Designing a minibinder against YhbY

The binder covers a patch of YhbY made of a helix, the loop that follows it and nearby strands, where nonpolar side chains lie among lysines and a glutamate. YhbY is an RNA-binding protein involved in ribosome assembly, here from Bacillota, and the binder is a helical protein of 83 residues.

Target sequence: MTSKQRAYLKGLAMTMEPVLQIGKSSVTPELTSAVAEALEARELIKLGVLKNCIDGANELAAVLAERTHSQVVQVIGKKIVLYKPAREEKNQKIVLPR

Starting binder: DEEEKEEEYEILFEGFLRRGRERLRKIKPGERKALIKKFASYFREFARGYDESLFEFFERKVKKIESEEDREFFLSILKRVRQ

A model of the two together, with the target as the first chain:
């Protein structure tokens, strides 16, 4: 992912609502599956990190990106933005700049 | 450095504009005020990673939007960010 592509995704994500929250259980198999499904449906998602989660947002982002084969677009405070192009053509909505 | 910053801001604005227009096309008439409030809150959160030049850049770009409906929508968001 180029720096231009990342900036574009940041702009798209700026006003997005988080689709999931990460709590004190941290990264579970159930959370990982939910994130993977959300990525396939939407390609670009935002996650929130609840205050009761002791793990840092940067660490959580790295683990989830690895497990879902997605890319970390951004971590700001308690928000994580992930990107993965959808496999199914019907879900492919985001066109990255060159 | 200043040229690189403006290039990034331009690209950030392009994404912001694209997503905002997509949401504006899908909202029902009674949802406009709530959407503006929500977008302002998220913009304010995002902007904590930047200095005031980001807001100033976005304001200049929004004022040049040709569609009056789009321009009013985005200006309303930025006005609320300042509150």
């Amino acid at each position: 992912m180029t720096s231009k592509q990342r900036a574009y995704l940041k702009g798209l994500a700026m006003t997005m609502e988080p689709v999931l929250q990460i709590g004190k259980s941290s990264v579970t198999p159930e959370l990982t599956s939910a994130v993977a499904e959300a990525l396939e449906a939407r390609e670009l998602i935002k996650l929130g990190v609840l205050k009761n989660c002791i793990d840092g947002a940067n660490e959580l982002a790295a683990v989830l990106a690895e497990r879902t084969h997605s890319q970390v677009v951004q971590v700001i405070g308690k928000k994580i933005v992930l990107y993965k192009p959808a496999r199914e053509e019907k879900n492919q909505k985001i066109v990255l700049p060159r | 450095d200043e040229e690189e910053k403006e290039e990034e801001y331009e690209i950030l604005f392009e994404g912001f504009l694209r997503r905002g227009r997509e949401r504006l096309r899908k909202i029902k008439p009674g949802e406009r005020k709530a959407l503006i409030k929500k977008f302002a809150s998220y913009f304010r959160e995002f902007a904590r990673g930047y200095d005031e030049s980001l807001f100033e850049f976005f304001e200049r770009k929004v004022k040049k939007i040709e569609s009056e409906e789009d321009r009013e929508f985005f200006l309303s968001i930025l006005k609320r960010v300042r509150q």

Every structure and binding effect described here is computed rather than measured. Each candidate is compared with the template, the best design so far. Residues belong to the binder unless marked as the target's.

1. E8 grazes target A7, and E45 forms a salt bridge with target K79. With E8->R + E45->M, would you expect a stronger or weaker binder? Far weaker, by prediction, so the template stays. No reliable bound arrangement emerges, leaving no contacts to show which replacement is responsible.

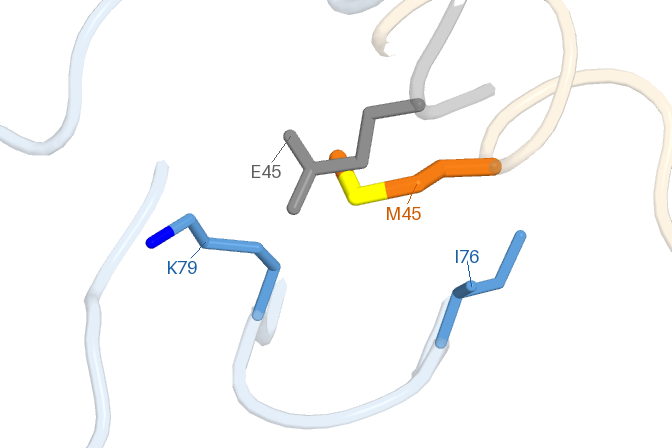
E45->M is shown by target I76 and K79, with the old side chain gray, the new one orange and target residues blue. Throughout, dashed lines are the polar contacts of just the one model drawn; the description keeps to bonds found in a majority of the models.

2. L12, in helix 1, rests against target A7 and K10. Before L12->A goes on the order sheet, does it hurt binding? Yes, predicted binding suffers, and leucine stays. A12 only brushes target G11 and M14, and neighboring contacts shift. Alanine is probably too short to fill the space against the target helix.

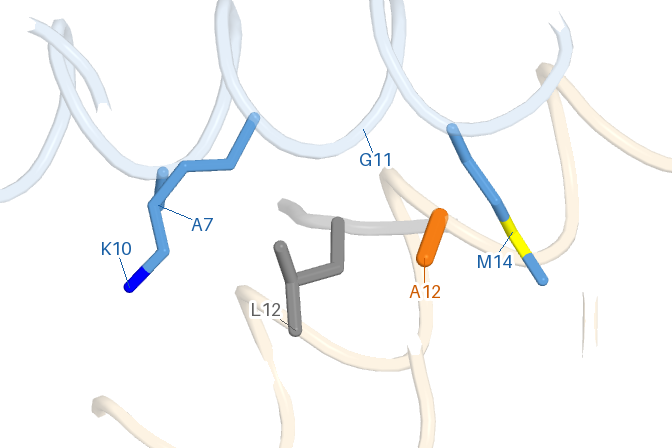
L12->A is shown with target A7, K10, G11 and M14.

3. G49, in helix 2, has no lasting contact with the target. Could G49->A cost the binder some grip? No, the modelled grip tightens, and this becomes the template. A49 lightly touches target I76. Its methyl group may add a little packing while steadying the helix, since alanine favors helices more than glycine does.

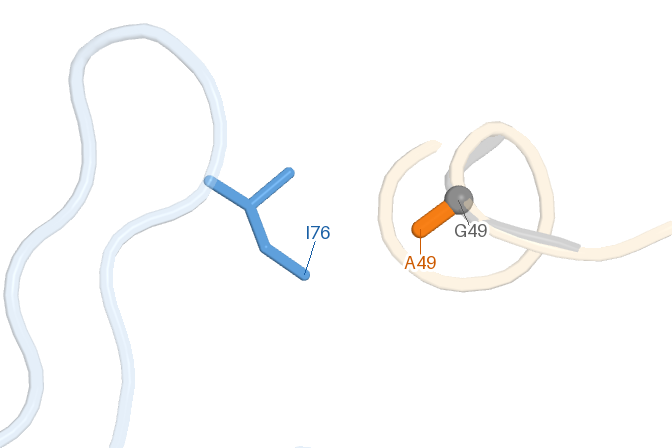
G49->A is shown beside target I76.

4. E68 sits in helix 4, off the interface. Would E68->P make a stronger or weaker binder? Neither: the prediction is comparable, and the template is unchanged. Proline makes no steady contact either, which probably explains the indifference.

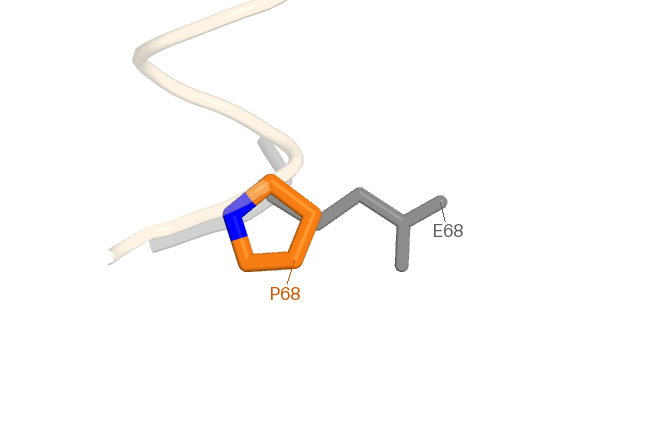
E68->P is shown with no target residue near enough to draw.

5. In helix 1, R18 and R19 lie against target L12, and R19 also meets target M16; I77, in helix 4, makes no steady contact. Before ordering R18->K + R19->K + I77->V, should we expect harm? No, predicted binding improves, and all three carry forward. The lysines keep the arginines' contacts. R23 gains a hydrogen bond to the target's T15 backbone and a salt bridge with its E17, while Y42 leaves target M16 and P18. The new polar links may help, but no single replacement can be credited.

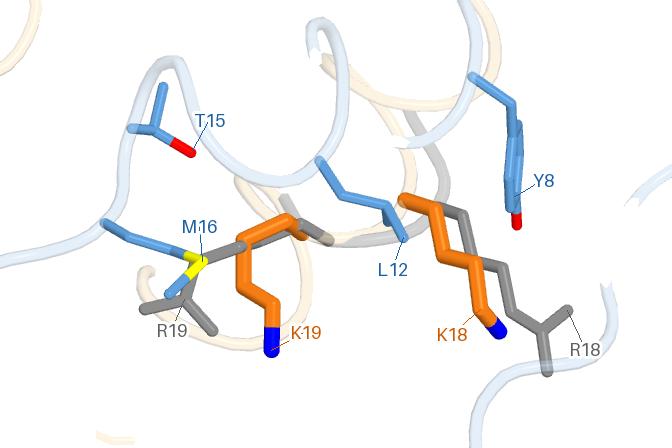
R18->K + R19->K is shown with target Y8, L12, T15 and M16.

6. I11 nestles against target K4, A7 and Y8. F16 touches target M14 and T15 and shares a backbone hydrogen bond with target G11, while Y42 lies on target T15 and hydrogen-bonds to target E17. Could I11->V + F16->Q + Y42->F loosen the grip? Yes, the predicted loss is large, and the candidate is dropped. No dependable complex is found. Less nonpolar bulk and the missing tyrosine hydroxyl are plausible causes that cannot be separated here.

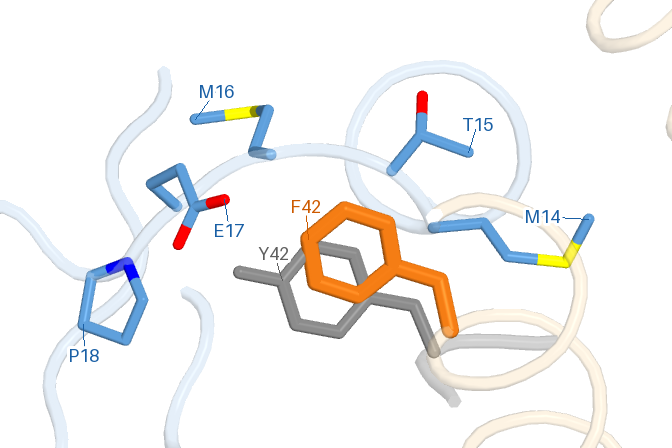
Y42->F is shown along target M14 through P18.

7. R23 engages target T15 and E17, and F46, in helix 2, presses on target K10, M14, Q74 and I76. Would R23->Y + F46->Y give a stronger or weaker binder? Weaker, as computed, so neither is kept. Y23 loses hold of the target loop, while Y46 hydrogen-bonds to the target's Q74 and K10 backbone. Those bonds may not repay the lost loop contacts or the cost of taking a hydroxyl out of water.

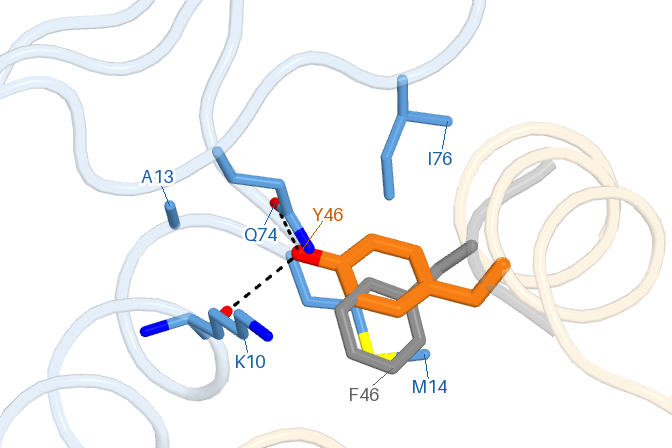
F46->Y is shown among target K10, M14, Q74 and I76.

8. L12 touches target A7 and K10, and F46 spans target K10, M14, Q74 and I76. Before L12->M + F46->A is ordered, does it hurt binding? No, it is predicted to help, and the pair joins the template. M12 keeps leucine's partners, while A46 touches only target M14. E8 gains a salt bridge with target K10 and Y42 regains target M16 and P18, though F16 and R23 lose some contacts. Flexible methionine and a smaller side chain at 46 may let the helices settle differently, but neither is tested alone.

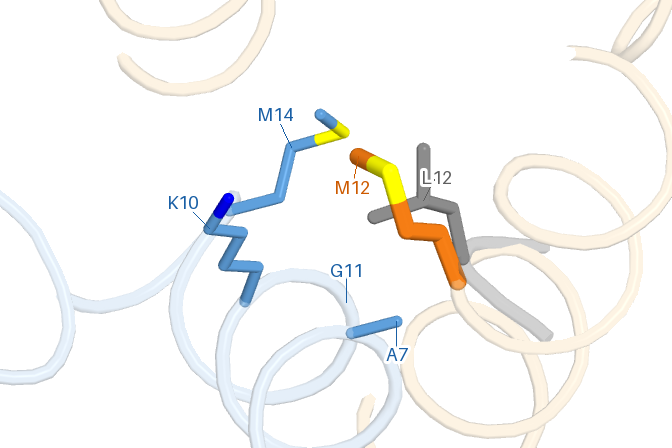
L12->M is shown with target A7, K10, G11 and M14.

9. L54, in helix 3, just reaches target M14. Could L54->V cost some grip? No, the computed grip stays about as before, and the template keeps leucine. V54 falls out of contact, and M12 slips off target K10. The light touch from position 54 seems to contribute little.

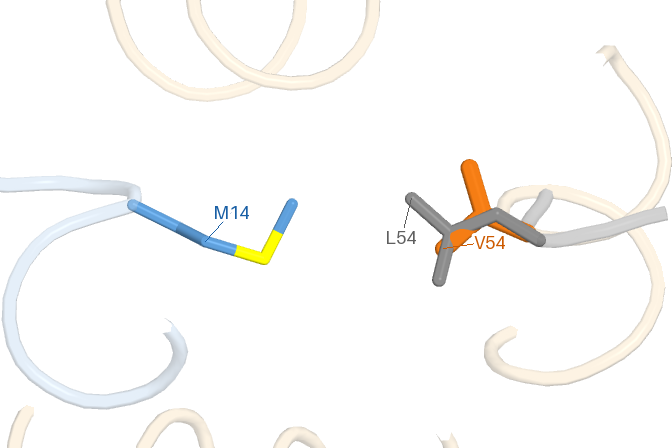
L54->V is shown near target M14.

10. I11 contacts target K4, A7 and Y8, and Y42 covers target T15 through P18. Would you call I11->D + Y42->K stronger or weaker? Neither; predicted binding is similar, so the template stands. D11 forms a salt bridge with target K4, and K42 with target E17, but both cover less surface, and K38 and E45 lose their own bridges. Gains and losses may roughly cancel.

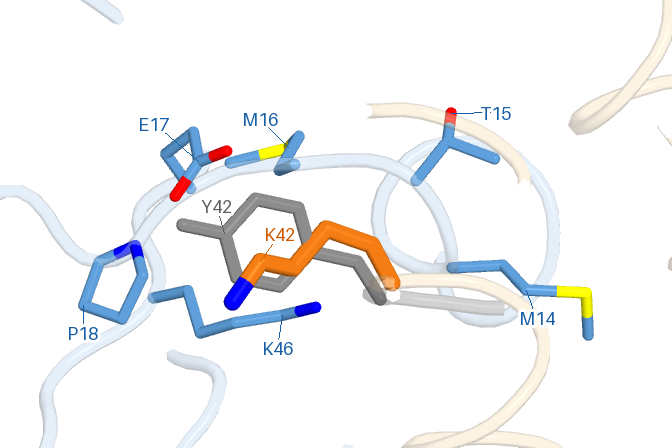
Y42->K is shown with target M14 through P18 and target K46.

11. M12 meets target A7 and K10, E45 pairs with target K79, and A46 touches target M14. Before M12->F + E45->W + A46->W goes on order, does it harm binding? Yes, predicted binding suffers greatly, and none is kept. F12 retains methionine's partners, W45 hydrogen-bonds to the backbone of target I76, and W46 reaches target K10, M14, Q74 and I76. E8 loses its salt bridge. The contacts hardly explain so large a drop, though rings at both 12 and 46 may crowd target K10.

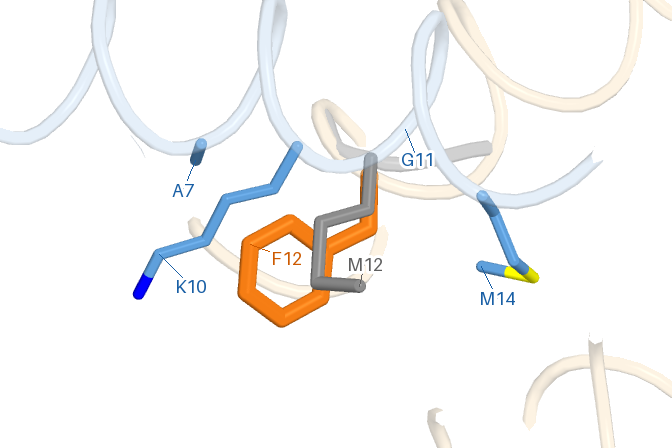
M12->F is shown with target A7, K10, G11 and M14.

12. M12 again starts against target A7 and K10, and A46 against target M14. Could M12->W + A46->V weaken the grip? Yes, the modelled grip loosens sharply, and the template stays. The binder cannot be placed with confidence. Tryptophan may be too bulky here, and branched valine suits a helix less than alanine, but either explanation is a guess.

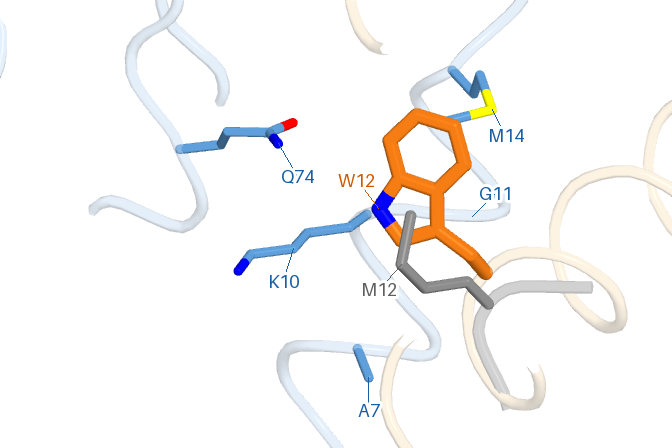
M12->W is laid onto the template's pose beside target A7, K10, G11, M14 and Q74.

13. E8, in helix 1, forms a salt bridge with target K10. Would E8->L give a stronger or weaker binder? Neither, by prediction, and glutamate remains. L8 settles against target S3, K4 and A7, while M12 loses target A7. New packing apparently offsets the lost charge pair.

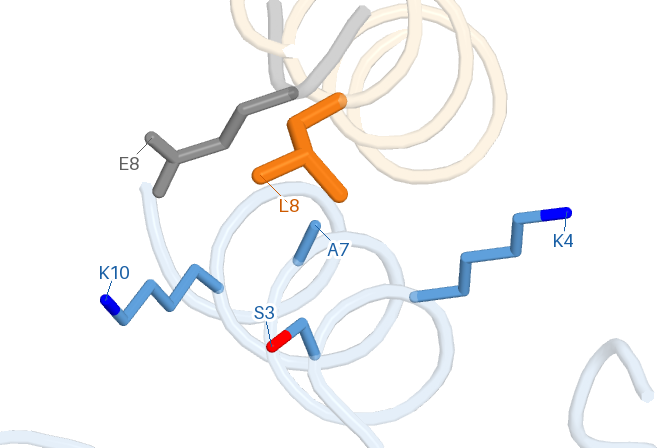
E8->L is shown with target S3, K4, A7 and K10.

14. G15, in helix 1, skims target Y8, G11 and L12, and K38, in helix 2, pairs with target E17. Before ordering G15->Y + K38->H, should we expect damage? Yes, predicted binding falls steeply, and both are discarded. Y15 presses on the residues glycine skimmed, and H38 hydrogen-bonds to the backbone of target T15, but F16 loses its backbone bond to target G11. The ring may wedge the helices apart, although losing K38's salt bridge could also matter.

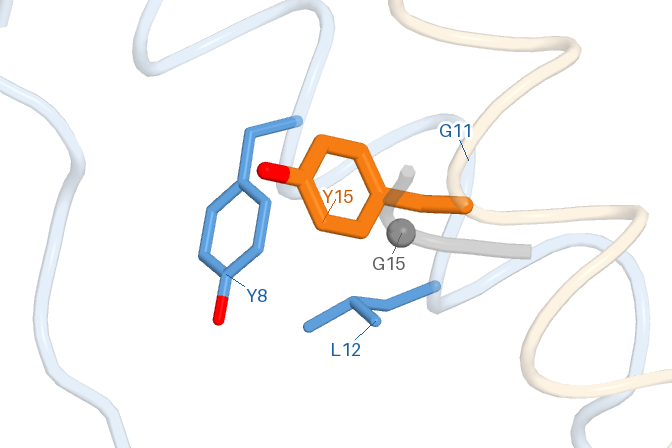
G15->Y is shown facing target Y8, G11 and L12.

15. E45 lies against target K79 in a salt bridge. Could E45->W cost some grip? No, the predicted grip is about the same, and the template is unchanged. W45 rests on target G77 and K79 and hydrogen-bonds to the backbone of target I76, perhaps compensating for the bridge. This suggests that W45 alone does not explain candidate 11.

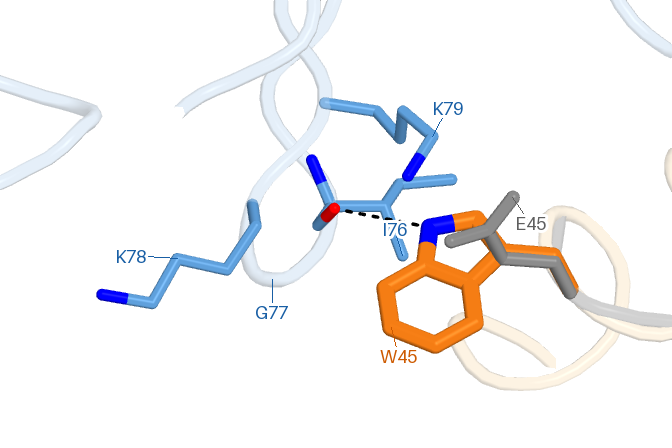
E45->W is shown beside target I76 through K79.

16. M12 touches target A7 and K10, K19 lies across target L12 and M16, and E45 pairs with target K79. Before M12->R + K19->I + E45->W is ordered, does it hurt? Yes, computed binding is far worse, so the template holds. R12 keeps the same partners, I19 loses target M16, W45 merely grazes target I76, and E8's salt bridge disappears. Since W45 is tolerated alone, suspicion falls on the positive charge beside target K10 or the shorter reach at 19.

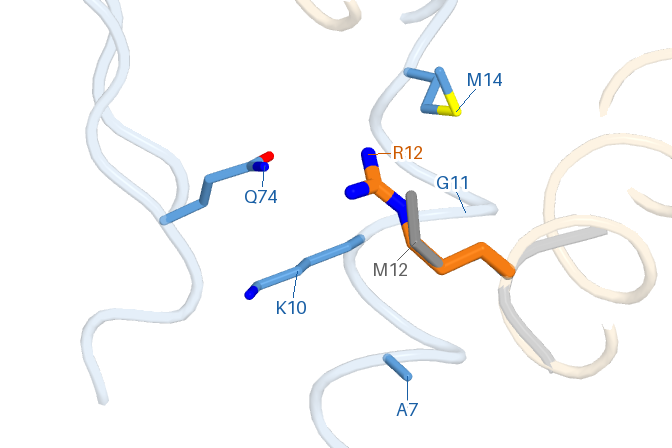
M12->R is shown with target A7, K10, G11, M14 and Q74.

17. In helix 2, F43 covers target M14 and T15, and A49 now sits against target I76. Could F43->H + A49->S cost some grip? Yes, the predicted grip loosens, and neither is adopted. H43 keeps target M14 and adds a backbone hydrogen bond to it but loses target T15, while S49 scarcely reaches target I76. Both replacements add polarity where nonpolar packing probably serves better.

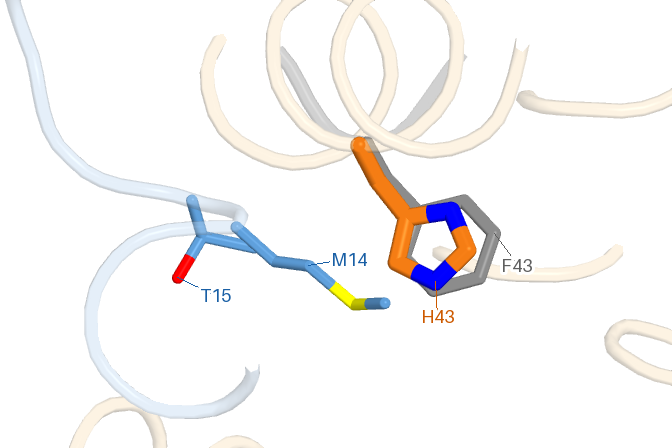
F43->H is shown with target M14 and T15.

The best design overall is candidate 8, which carries L12->M + R18->K + R19->K + F46->A + G49->A + I77->V and is predicted to bind far better than the start.

Final binder: DEEEKEEEYEIMFEGFLKKGRERLRKIKPGERKALIKKFASYFREAARAYDESLFEFFERKVKKIESEEDREFFLSVLKRVRQ

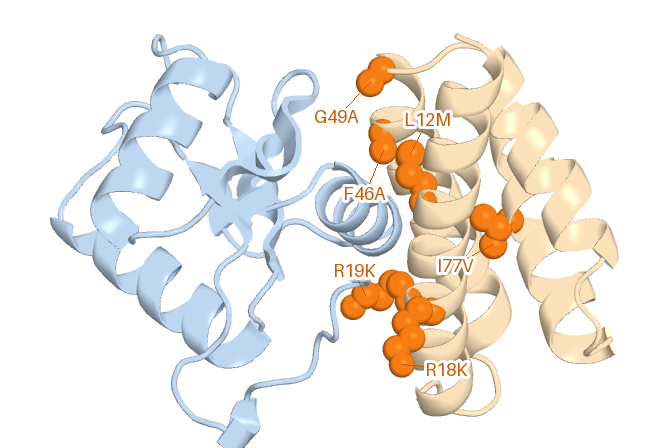
The final complex is shown with the target pale blue, the binder pale orange and side chains that differ from the start as orange spheres.

The predictions favor a close fit of helix 1 against the target helix. I11 and M12 supply packing, G15 leaves room, and F16 makes a backbone bond to target G11. Position 12 does best with a medium nonpolar side chain: alanine appears too small, and aromatic rings or arginine occur only in much poorer combinations. Long side chains at 18 and 19, lysines in the best design, reach target L12 and M16 between them.

In helix 2, the predictions favor aromatic residues at 39, 42 and 43 along target M14 through P18, supported by F58 from helix 3, with alanine at 49 and, alongside M12, at 46. The salt bridges from E8 and E45 can each be traded for packing without a clear predicted gain or loss. Judging from combined replacements, the things to avoid are bulk at 15, added bulk at both 12 and 46, and polar side chains at 16, 43 and 49.